The target was a DUF6575 domain-containing protein from Bacillus, possibly a single domain of a longer chain. Its binding site lay across several strands and loops, where aromatic side chains mingled with acidic ones. The binder was a 116-residue nanobody, numbered here sequentially rather than by an antibody scheme.

Target sequence: MISIPIEEYLHTVTIHIFDFYDFPLFFITKSKEDKYYLHYFVEDVNKETDKWLFAEISNDERLQLVERKISTLTLLKNLLRNQRLYYLFANHVKEKLNLEQINQDSLNPDDFPENEYFVEYDYISNKKLG

Starting nanobody: QVQLVESGGGLVQPGGRLRLSCAASGFSTSSAIMQWYRQSPGTERELVAAISMRGDYTDYGDSVKGRFTISRDNAKTTVYLEMNSLKPEDTATYYCSATRHMVQYWGRGTQVTVSS

The two are predicted to dock like this:
């Protein structure tokens, strides 16, 4: 079980945004300790709280995603298989956080993308990827 | 499996009202951008309205702004298009669409005909 220090998470900086509508839907943040956190939007739960797929990922995993060497779906499946994938329930400013580790009993398979999808654009760098 | 089924289309007189419904199954509408498009024969589909996953951001095509309203139910299973002050130019097949995880899904459409 991985527990994120709340103080470390609050001081992270968004370094990649791969999907955006009204707010970032798929993005990666970086901590002062060079840890990377993947956020993948699932749904709005109650207008105050959003549900995300969430994981600490390695720099190598981040680069594989940005360089389009791994699809989003494959990365998420690997994280799930290795017990590194969580649901994050967070208010919109991400100051109230609740993490729940995902296993076979708690996974809603509809929360995963249906198809292999390689990220195509990064809104932070304003560049098409690949 | 994502499915979208539109209903509520029909024939109305100019100045009339209609309410279209889109029943969503296989996902919650709060996980997707929900949209209405329309298409007249010989034209490309055009965006009519969109509502965000949180329900607090909406967007409308210029020709329908102020006359049409997109909304969804509290159960997050149905999206509506309230159409007021209908004009002959609004005659089209109306399609419900959901964009979820960067994939766009479509319903089969419902016909709206505005004619005197």
């Amino acid at each position: 079980m991985i527990s994120i220090p709340i103080e470390e998470y609050l001081h992270t900086v968004t370094i990649h945004i791969f999907d955006f509508y009204d707010f970032p839907l798929f993005f990666i943040t970086k901590s002062k300790e060079d840890k990377y956190y993947l956020h993948y939007f699932v749904e709005d739960v109650n207008k105050e709280t959003d549900k995300w797929l969430f994981a600490e990922i390695s720099n190598d995993e981040r680069l594989q995603l940005v360089e389009r060497k791994i699809s989003t779906l494959t990365l998420l499946k690997n994280l799930l298989r290795n017990q590194r994938l969580y649901y994050l329930f967070a208010n919109h400013v991400k100051e109230k956080l609740n993490l729940e580790q995902i296993n076979q009993d708690s996974l809603n398979p509809d929360d995963f993308p249906e198809n292999e999808y390689f990220v195509e654009y990064d809104y932070i760098s304003n560049k098409k990827l690949g | 499996q994502v499915q979208l089924v539109e209903s509520g289309g029909g024939l109305v007189q100019p100045g009339g009202r209609l309410r279209l419904s889109c029943a969503a199954s296989g996902f919650s509408t709060s996980s997707a951008i929900m949209q209405w498009y329309r298409q007249s024969p010989g034209t490309e589909r055009e965006l009519v309205a969109a509502i965000s996953m949180r329900g607090d951001y909406t967007d409308y095509g210029d020709s329908v702004k102020g006359r049409f309203t997109i909304s969804r139910d509290n159960a997050k299973t149905t999206v509506y298009l309230e159409m007021n002050s209908l004009k002959p130019e609004d005659t089209a097949t109306y399609y419900c669409s959901a964009t979820r995880h960067m994939v766009q899904y479509w319903g089969r459409g419902t016909q709206v005909t505005v004619s005197s």

All structures and binding outcomes were estimated by computation, and none was measured. Each mutant was built on and compared with the working design, the best so far.

## Mutant 1: CDR2

Gly55Asp with Tyr57Asn gave a large predicted loss. Tyr57 had rested against the target's Tyr21 and Asp22, while Gly55 had no lasting contact. The mutant could not be placed reliably, but it may have suffered from losing a ring and adding negative charge near an acidic loop.

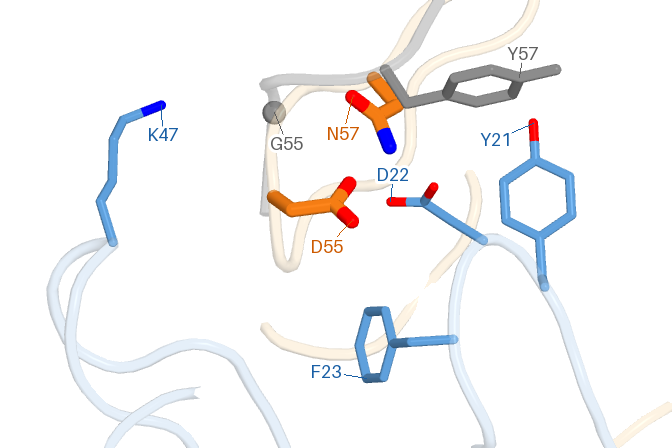
Gly55Asp and Tyr57Asn, laid onto the earlier pose near target Tyr21, Asp22 and Phe23, with old side chains gray, new ones orange and target residues blue. Only one of the repeated predictions is pictured each time, with dashes for its possible hydrogen bonds; the text counts only contacts that most of the models share.

## Mutant 2: CDR1 and CDR2

Computed binding fell sharply with Gly26Arg and Gly55Asp. Gly26 had only grazed the target's Asp110, and the new binding mode was uncertain. Gly55Asp, shared with the previous mutant, was a suspect: glycine permits backbone turns that other residues strain to make.

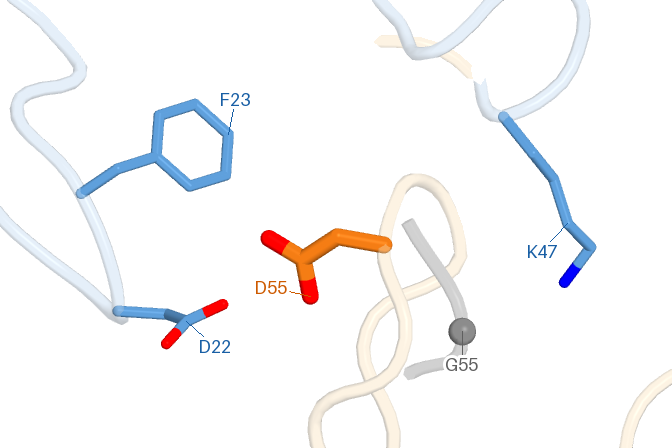
Gly55Asp, laid onto the earlier pose near target Asp22, Phe23 and Lys47.

## Mutant 3: CDR2

Ser52Asn and Met53Pro brought a large predicted gain. Asn52 kept serine's packing against the target's Tyr21 and added a hydrogen bond to Asp22. Pro53 retained methionine's contacts with target Phe23 and Phe41 but not Leu25, which the binder's Ile33 now touched. The amide's longer reach or proline's stiffening of the loop could have been responsible. Both replacements entered the working design.

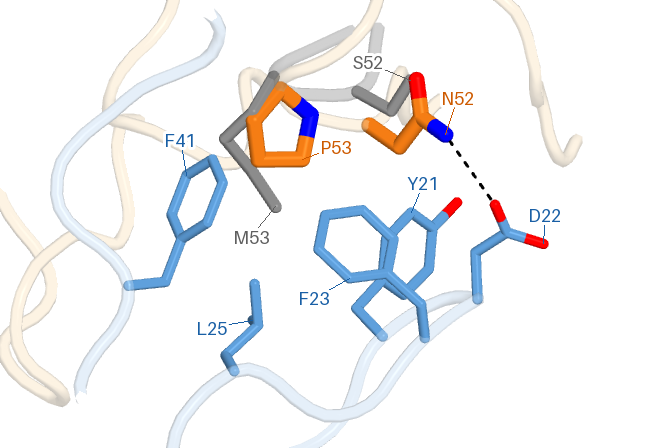
Ser52Asn and Met53Pro beside target Tyr21, Asp22, Phe23, Leu25 and Phe41.

## Mutant 4: CDR2

Pro53His with Arg54Met ranked far lower, and no dependable pose emerged. Arg54 had formed a salt bridge with the target's Asp50, hydrogen-bonded to His92, and lain against Phe23 and Asp44. Methionine could imitate its greasy stem but not its charged tip, while histidine brought polarity to proline's aromatic patch.

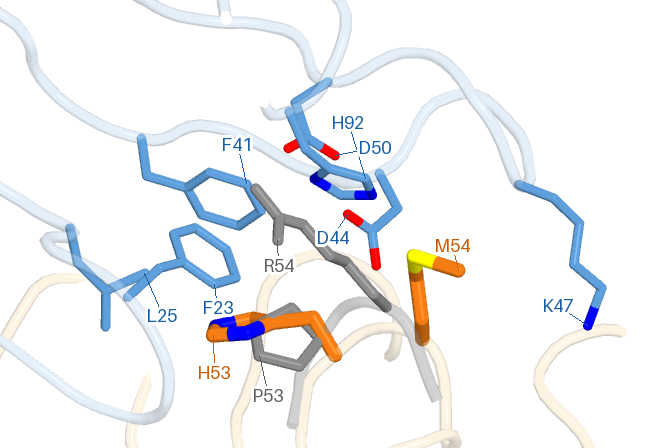
Pro53His and Arg54Met near target Phe23, Phe41, Asp50 and His92.

## Mutant 5: CDR1 and CDR2

Ile33Leu plus Arg54Thr was computed to be strongly unfavorable, leaving the pose unresolved. Leucine reshaped a side chain that had sat against target Tyr21 and Leu25. Threonine, short and neutral, could not reproduce the salt bridge to target Asp50, plausibly the greater cost.

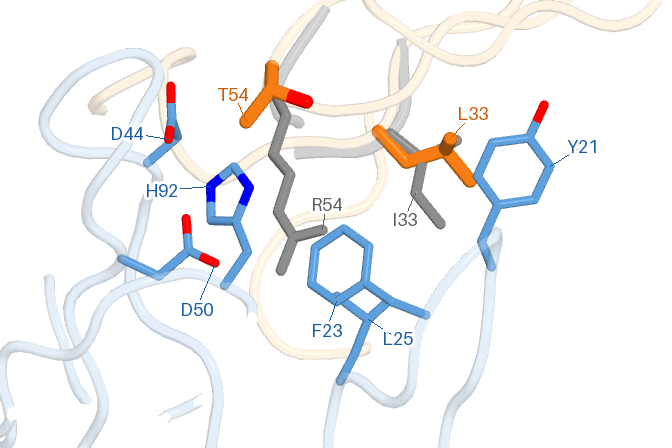
Ile33Leu and Arg54Thr, laid onto the earlier pose near target Tyr21, Leu25 and Asp50.

## Mutant 6: CDR2 and CDR3

Asn52Lys and Met102Phe were expected to hurt badly. Asn52 had bonded to the target's Asp22, and Met102 had nestled against Asp19 and Tyr117. Both new side chains might have fitted poorly, one longer and the other more rigid, but the model was too uncertain to tell.

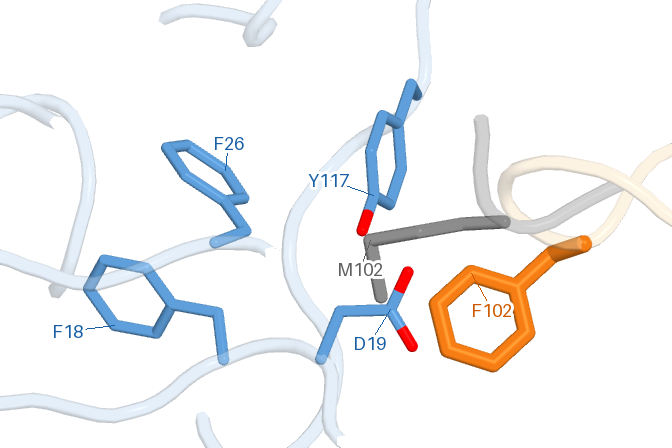
Met102Phe near target Phe18, Asp19, Phe26 and Tyr117.

## Mutant 7: CDR2 and CDR3

With Arg54Phe and Tyr105Lys, computed binding went far down. Phenylalanine could not supply arginine's polar bonds, and lysine displaced a tyrosine that had hydrogen-bonded to target Glu114. Although lysine might in principle pair with that glutamate, no trustworthy complex was found.

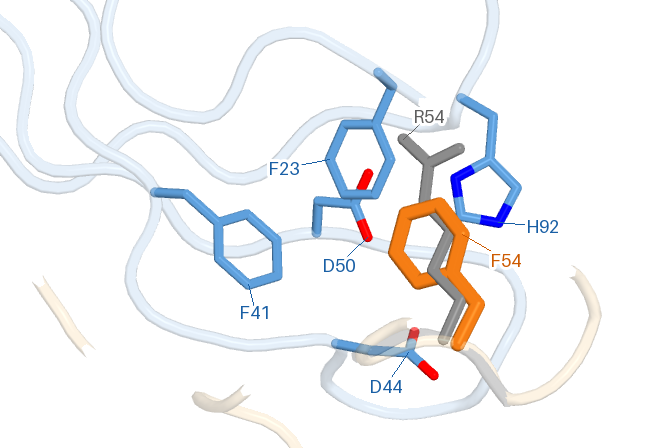
Arg54Phe near target Phe23, Asp44, Asp50 and His92.

## Mutant 8: CDR1

A large predicted loss followed Ser28Asp and Ile33Ala. The first put an acid where serine had brushed the target's Glu43, and the second trimmed the side chain covering Tyr21 and Leu25. Repulsion and lost packing were both plausible, though the pose remained undetermined.

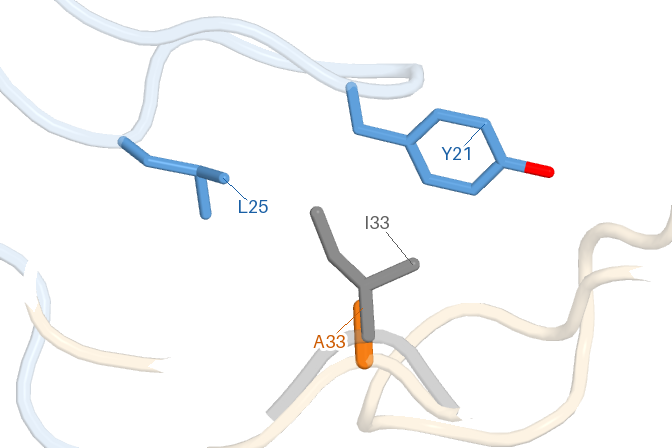
Ile33Ala, laid onto the earlier pose near target Tyr21 and Leu25.

## Mutant 9: CDR1

Gly26Glu with Ser31Asn ranked much lower. Position 26 stayed clear of the target, while Asn31 exchanged serine's contact with target Glu43 for packing and a backbone hydrogen bond at Phe41. The binder's Ser30 lost its hydrogen bonds to target Glu43 and the Asp44 backbone, bonding to the Val42 backbone instead. The new bonds apparently did not repay this shift along the strand.

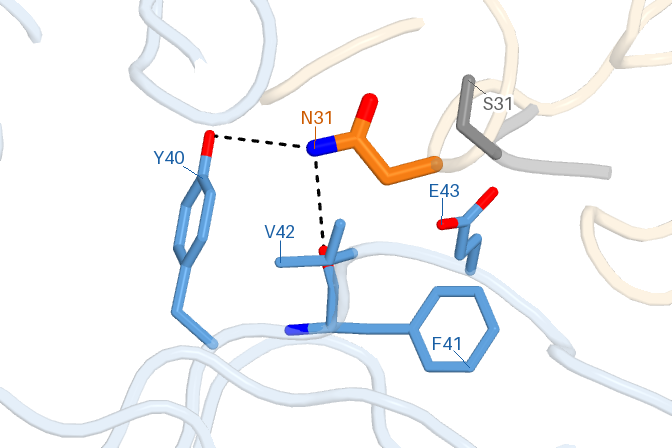
Ser31Asn beside target Tyr40, Phe41, Val42 and Glu43.

## Mutant 10: CDR1 and CDR3

Thr29Val, Met102Lys and Val103Lys together raised computed binding. Lys102 preserved methionine's packing against target Asp19 and Tyr117 and added a salt bridge to Asp19, a natural match for a long chain with a positive tip. Lys103 also reached Tyr117, which valine had not. Position 29 had no stable contact before or after, and the binder's Ile33 slipped off target Leu25. All three replacements were carried forward.

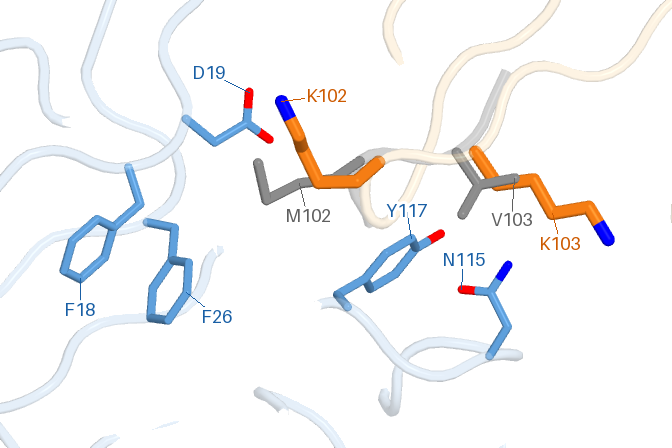
Met102Lys and Val103Lys near target Asp19, Asn115 and Tyr117.

## Mutant 11: CDR2 and CDR3

Arg54Asn and Tyr105Asn were computed to be highly unfavorable. Of arginine's target partners, Asn54 kept only Asp44, and Asn105 lost tyrosine's bond to Glu114. The binder's Pro53 also left target Phe23. The short amides seemed unable to span the gaps, despite a new bond from the binder's His101 to the target's Asp110 backbone.

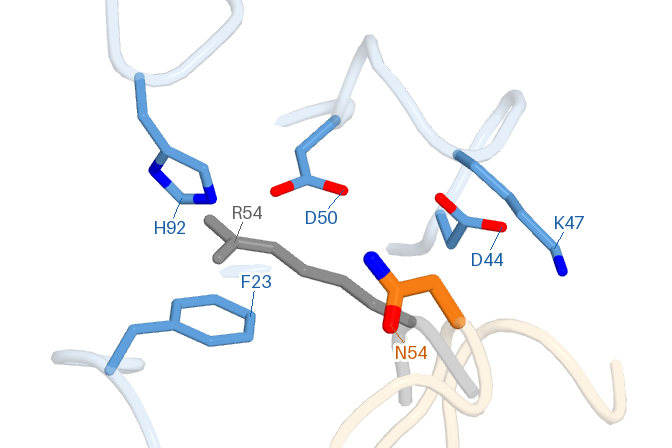
Arg54Asn near target Phe23, Asp44, Asp50 and His92.

## Mutant 12: CDR2 and CDR3

Pro53Asp with Tyr105Phe produced a steep predicted loss and no credible placement. Aspartate put a charge where proline had met target Phe23 and Phe41, probably a costly place to bury one. Phenylalanine lacked the hydroxyl that had served to bond with target Glu114.

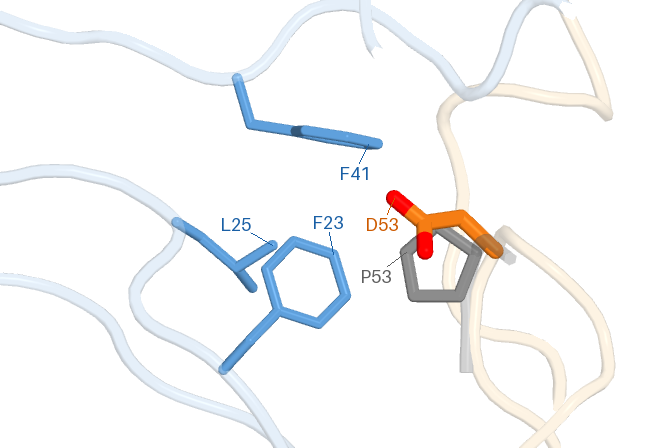
Pro53Asp, laid onto the earlier pose near target Phe23, Leu25 and Phe41.

## Mutant 13: CDR3

Lys102Gly and Lys103Val lowered computed binding. Gly102 lost the salt bridge and merely skimmed target Asp19 and Tyr117, while Val103 gave up lysine's contact with Tyr117. At least one of the lysines therefore appeared useful.

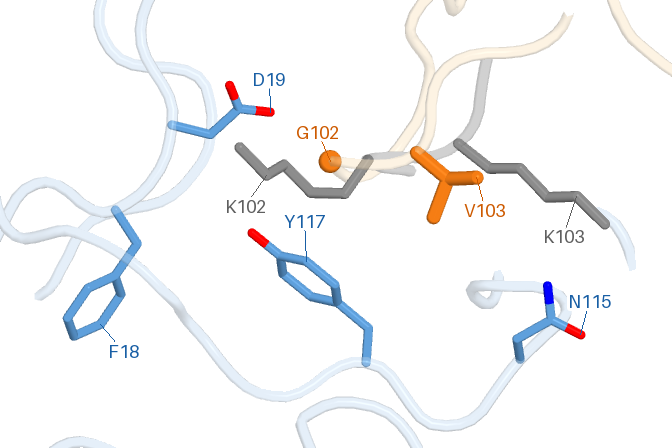
Lys102Gly and Lys103Val near target Asp19, Asn115 and Tyr117.

## Mutant 14: all three CDRs

Ser28His, Tyr57Lys and Arg100Asn ranked far below the working design. His28 traded serine's hydrogen bond to target Glu43 for contacts with Asp110 and Asp111. Lys57 kept target Asp22 but lost Tyr21, and Asn100 lost arginine's links to Asp110 and Glu114. The binder's Ser30 also came away from target Asp44. Fresh contacts from the binder's Asp59 and His101 apparently could not compensate.

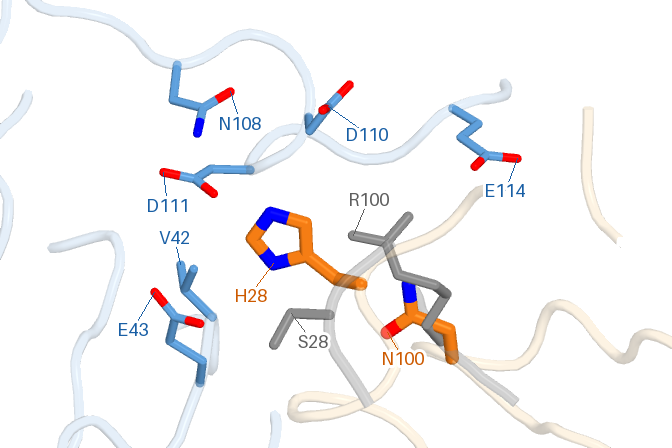
Ser28His and Arg100Asn near target Glu43, Asp110, Asp111 and Glu114.

## Mutant 15: CDR3

Arg100Lys with Lys103Val gave a predicted gain. Lys100 surrendered arginine's salt bridge to target Glu114 and backbone bond to Asp110, and Val103 no longer leaned on Tyr117. Meanwhile, the binder's His101 left target Pro113, gained packing against Leu25, and hydrogen-bonded to Asp19 and the Phe41 backbone. That resettling may have outweighed the lost contacts.

Because Lys103Val was tolerated here, the predicted loss in mutant 13 more likely came from removing Lys102. Both replacements joined the working design, restoring the original valine at 103.

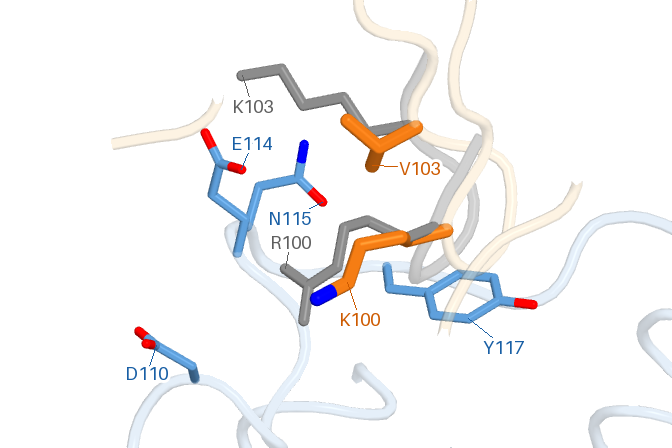
Arg100Lys and Lys103Val near target Asp110, Glu114, Asn115 and Tyr117.

## Mutant 16: CDR2

Computed binding dropped heavily with Ala50Thr and Tyr57Trp. Thr50 pressed on the target's Tyr21, which alanine had scarcely reached, and Trp57 kept tyrosine's contacts with Tyr21 and Asp22. The binder's Asn52, however, lost its packing against Tyr21. Crowding was possible, but these small changes did not explain so large a drop.

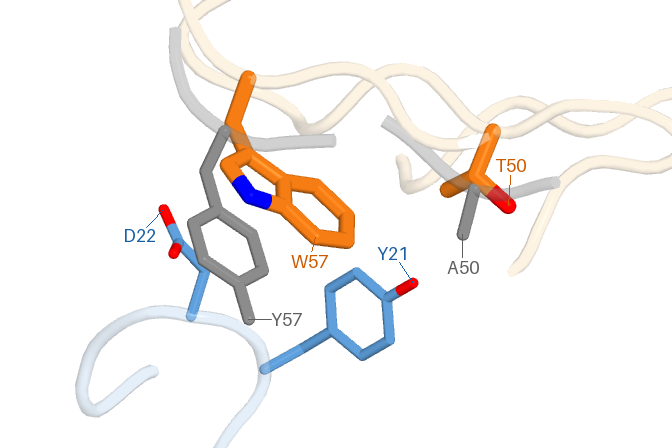
Ala50Thr and Tyr57Trp beside target Tyr21 and Asp22.

## Mutant 17: CDR2 and CDR3

Pro53Leu and Tyr105Val were expected to hurt considerably. Leu53 kept target Phe41 but swapped Phe23 for Leu25, and Val105 lost tyrosine's hold on Glu114. The binder's Arg54 came near the like-charged target Lys94, and its Ser30 lost the bond to Glu43. These scattered changes suggested a shift in the whole fit.

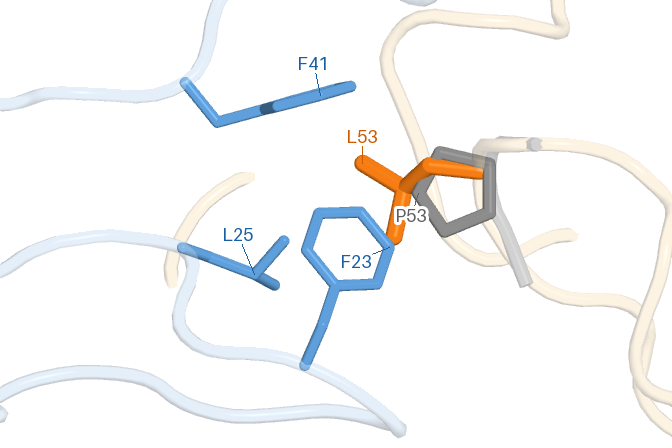
Pro53Leu near target Phe23, Leu25 and Phe41.

## The resulting design

Mutant 15 was the best overall, ranking far higher than the start, with a confidently predicted interface. It carried Thr29Val, Ser52Asn, Met53Pro, Arg100Lys and Met102Lys.

Final nanobody: QVQLVESGGGLVQPGGRLRLSCAASGFSVSSAIMQWYRQSPGTERELVAAINPRGDYTDYGDSVKGRFTISRDNAKTTVYLEMNSLKPEDTATYYCSATKHKVQYWGRGTQVTVSS

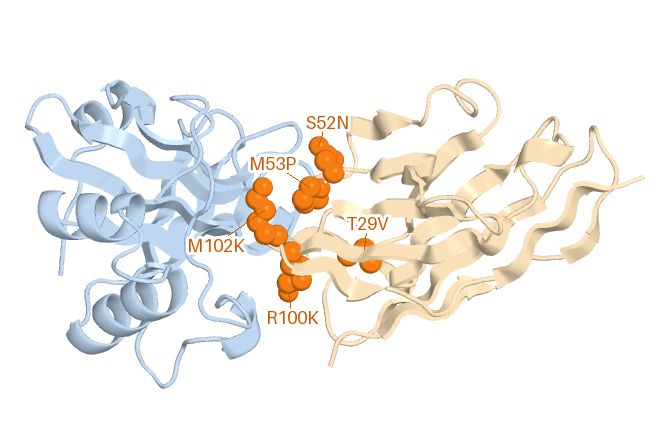
The final complex, with the target pale blue, the binder pale orange and side chains differing from the start as orange spheres.

Since replacements always came in groups, preferences at single positions remained inferences. In CDR2, the predictions favored Asn52 bonding to target Asp22, compact Pro53 against Phe23 and Phe41, and long, positive Arg54 reaching Asp50 and His92. They also favored keeping the binder's Ile33 and Tyr57 against target Tyr21.

In CDR1, small serines at 28, 30 and 31 suited the target strand at Glu43 and Asp44. In CDR3, the predictions favored His101 against target Tyr40 and Phe41, Lys102 pairing with Asp19, and a hydroxyl-bearing Tyr105 for Glu114. Lysine sufficed at binder position 100, and 103 needed no charge.

The predictions argued against neutralizing the binder's Arg54, replacing Tyr105, adding acids at 28, 53 or 55, enlarging residues around target Tyr21 at 50 and 57, and disturbing the backbone bonds between Ser30 and target Asp44.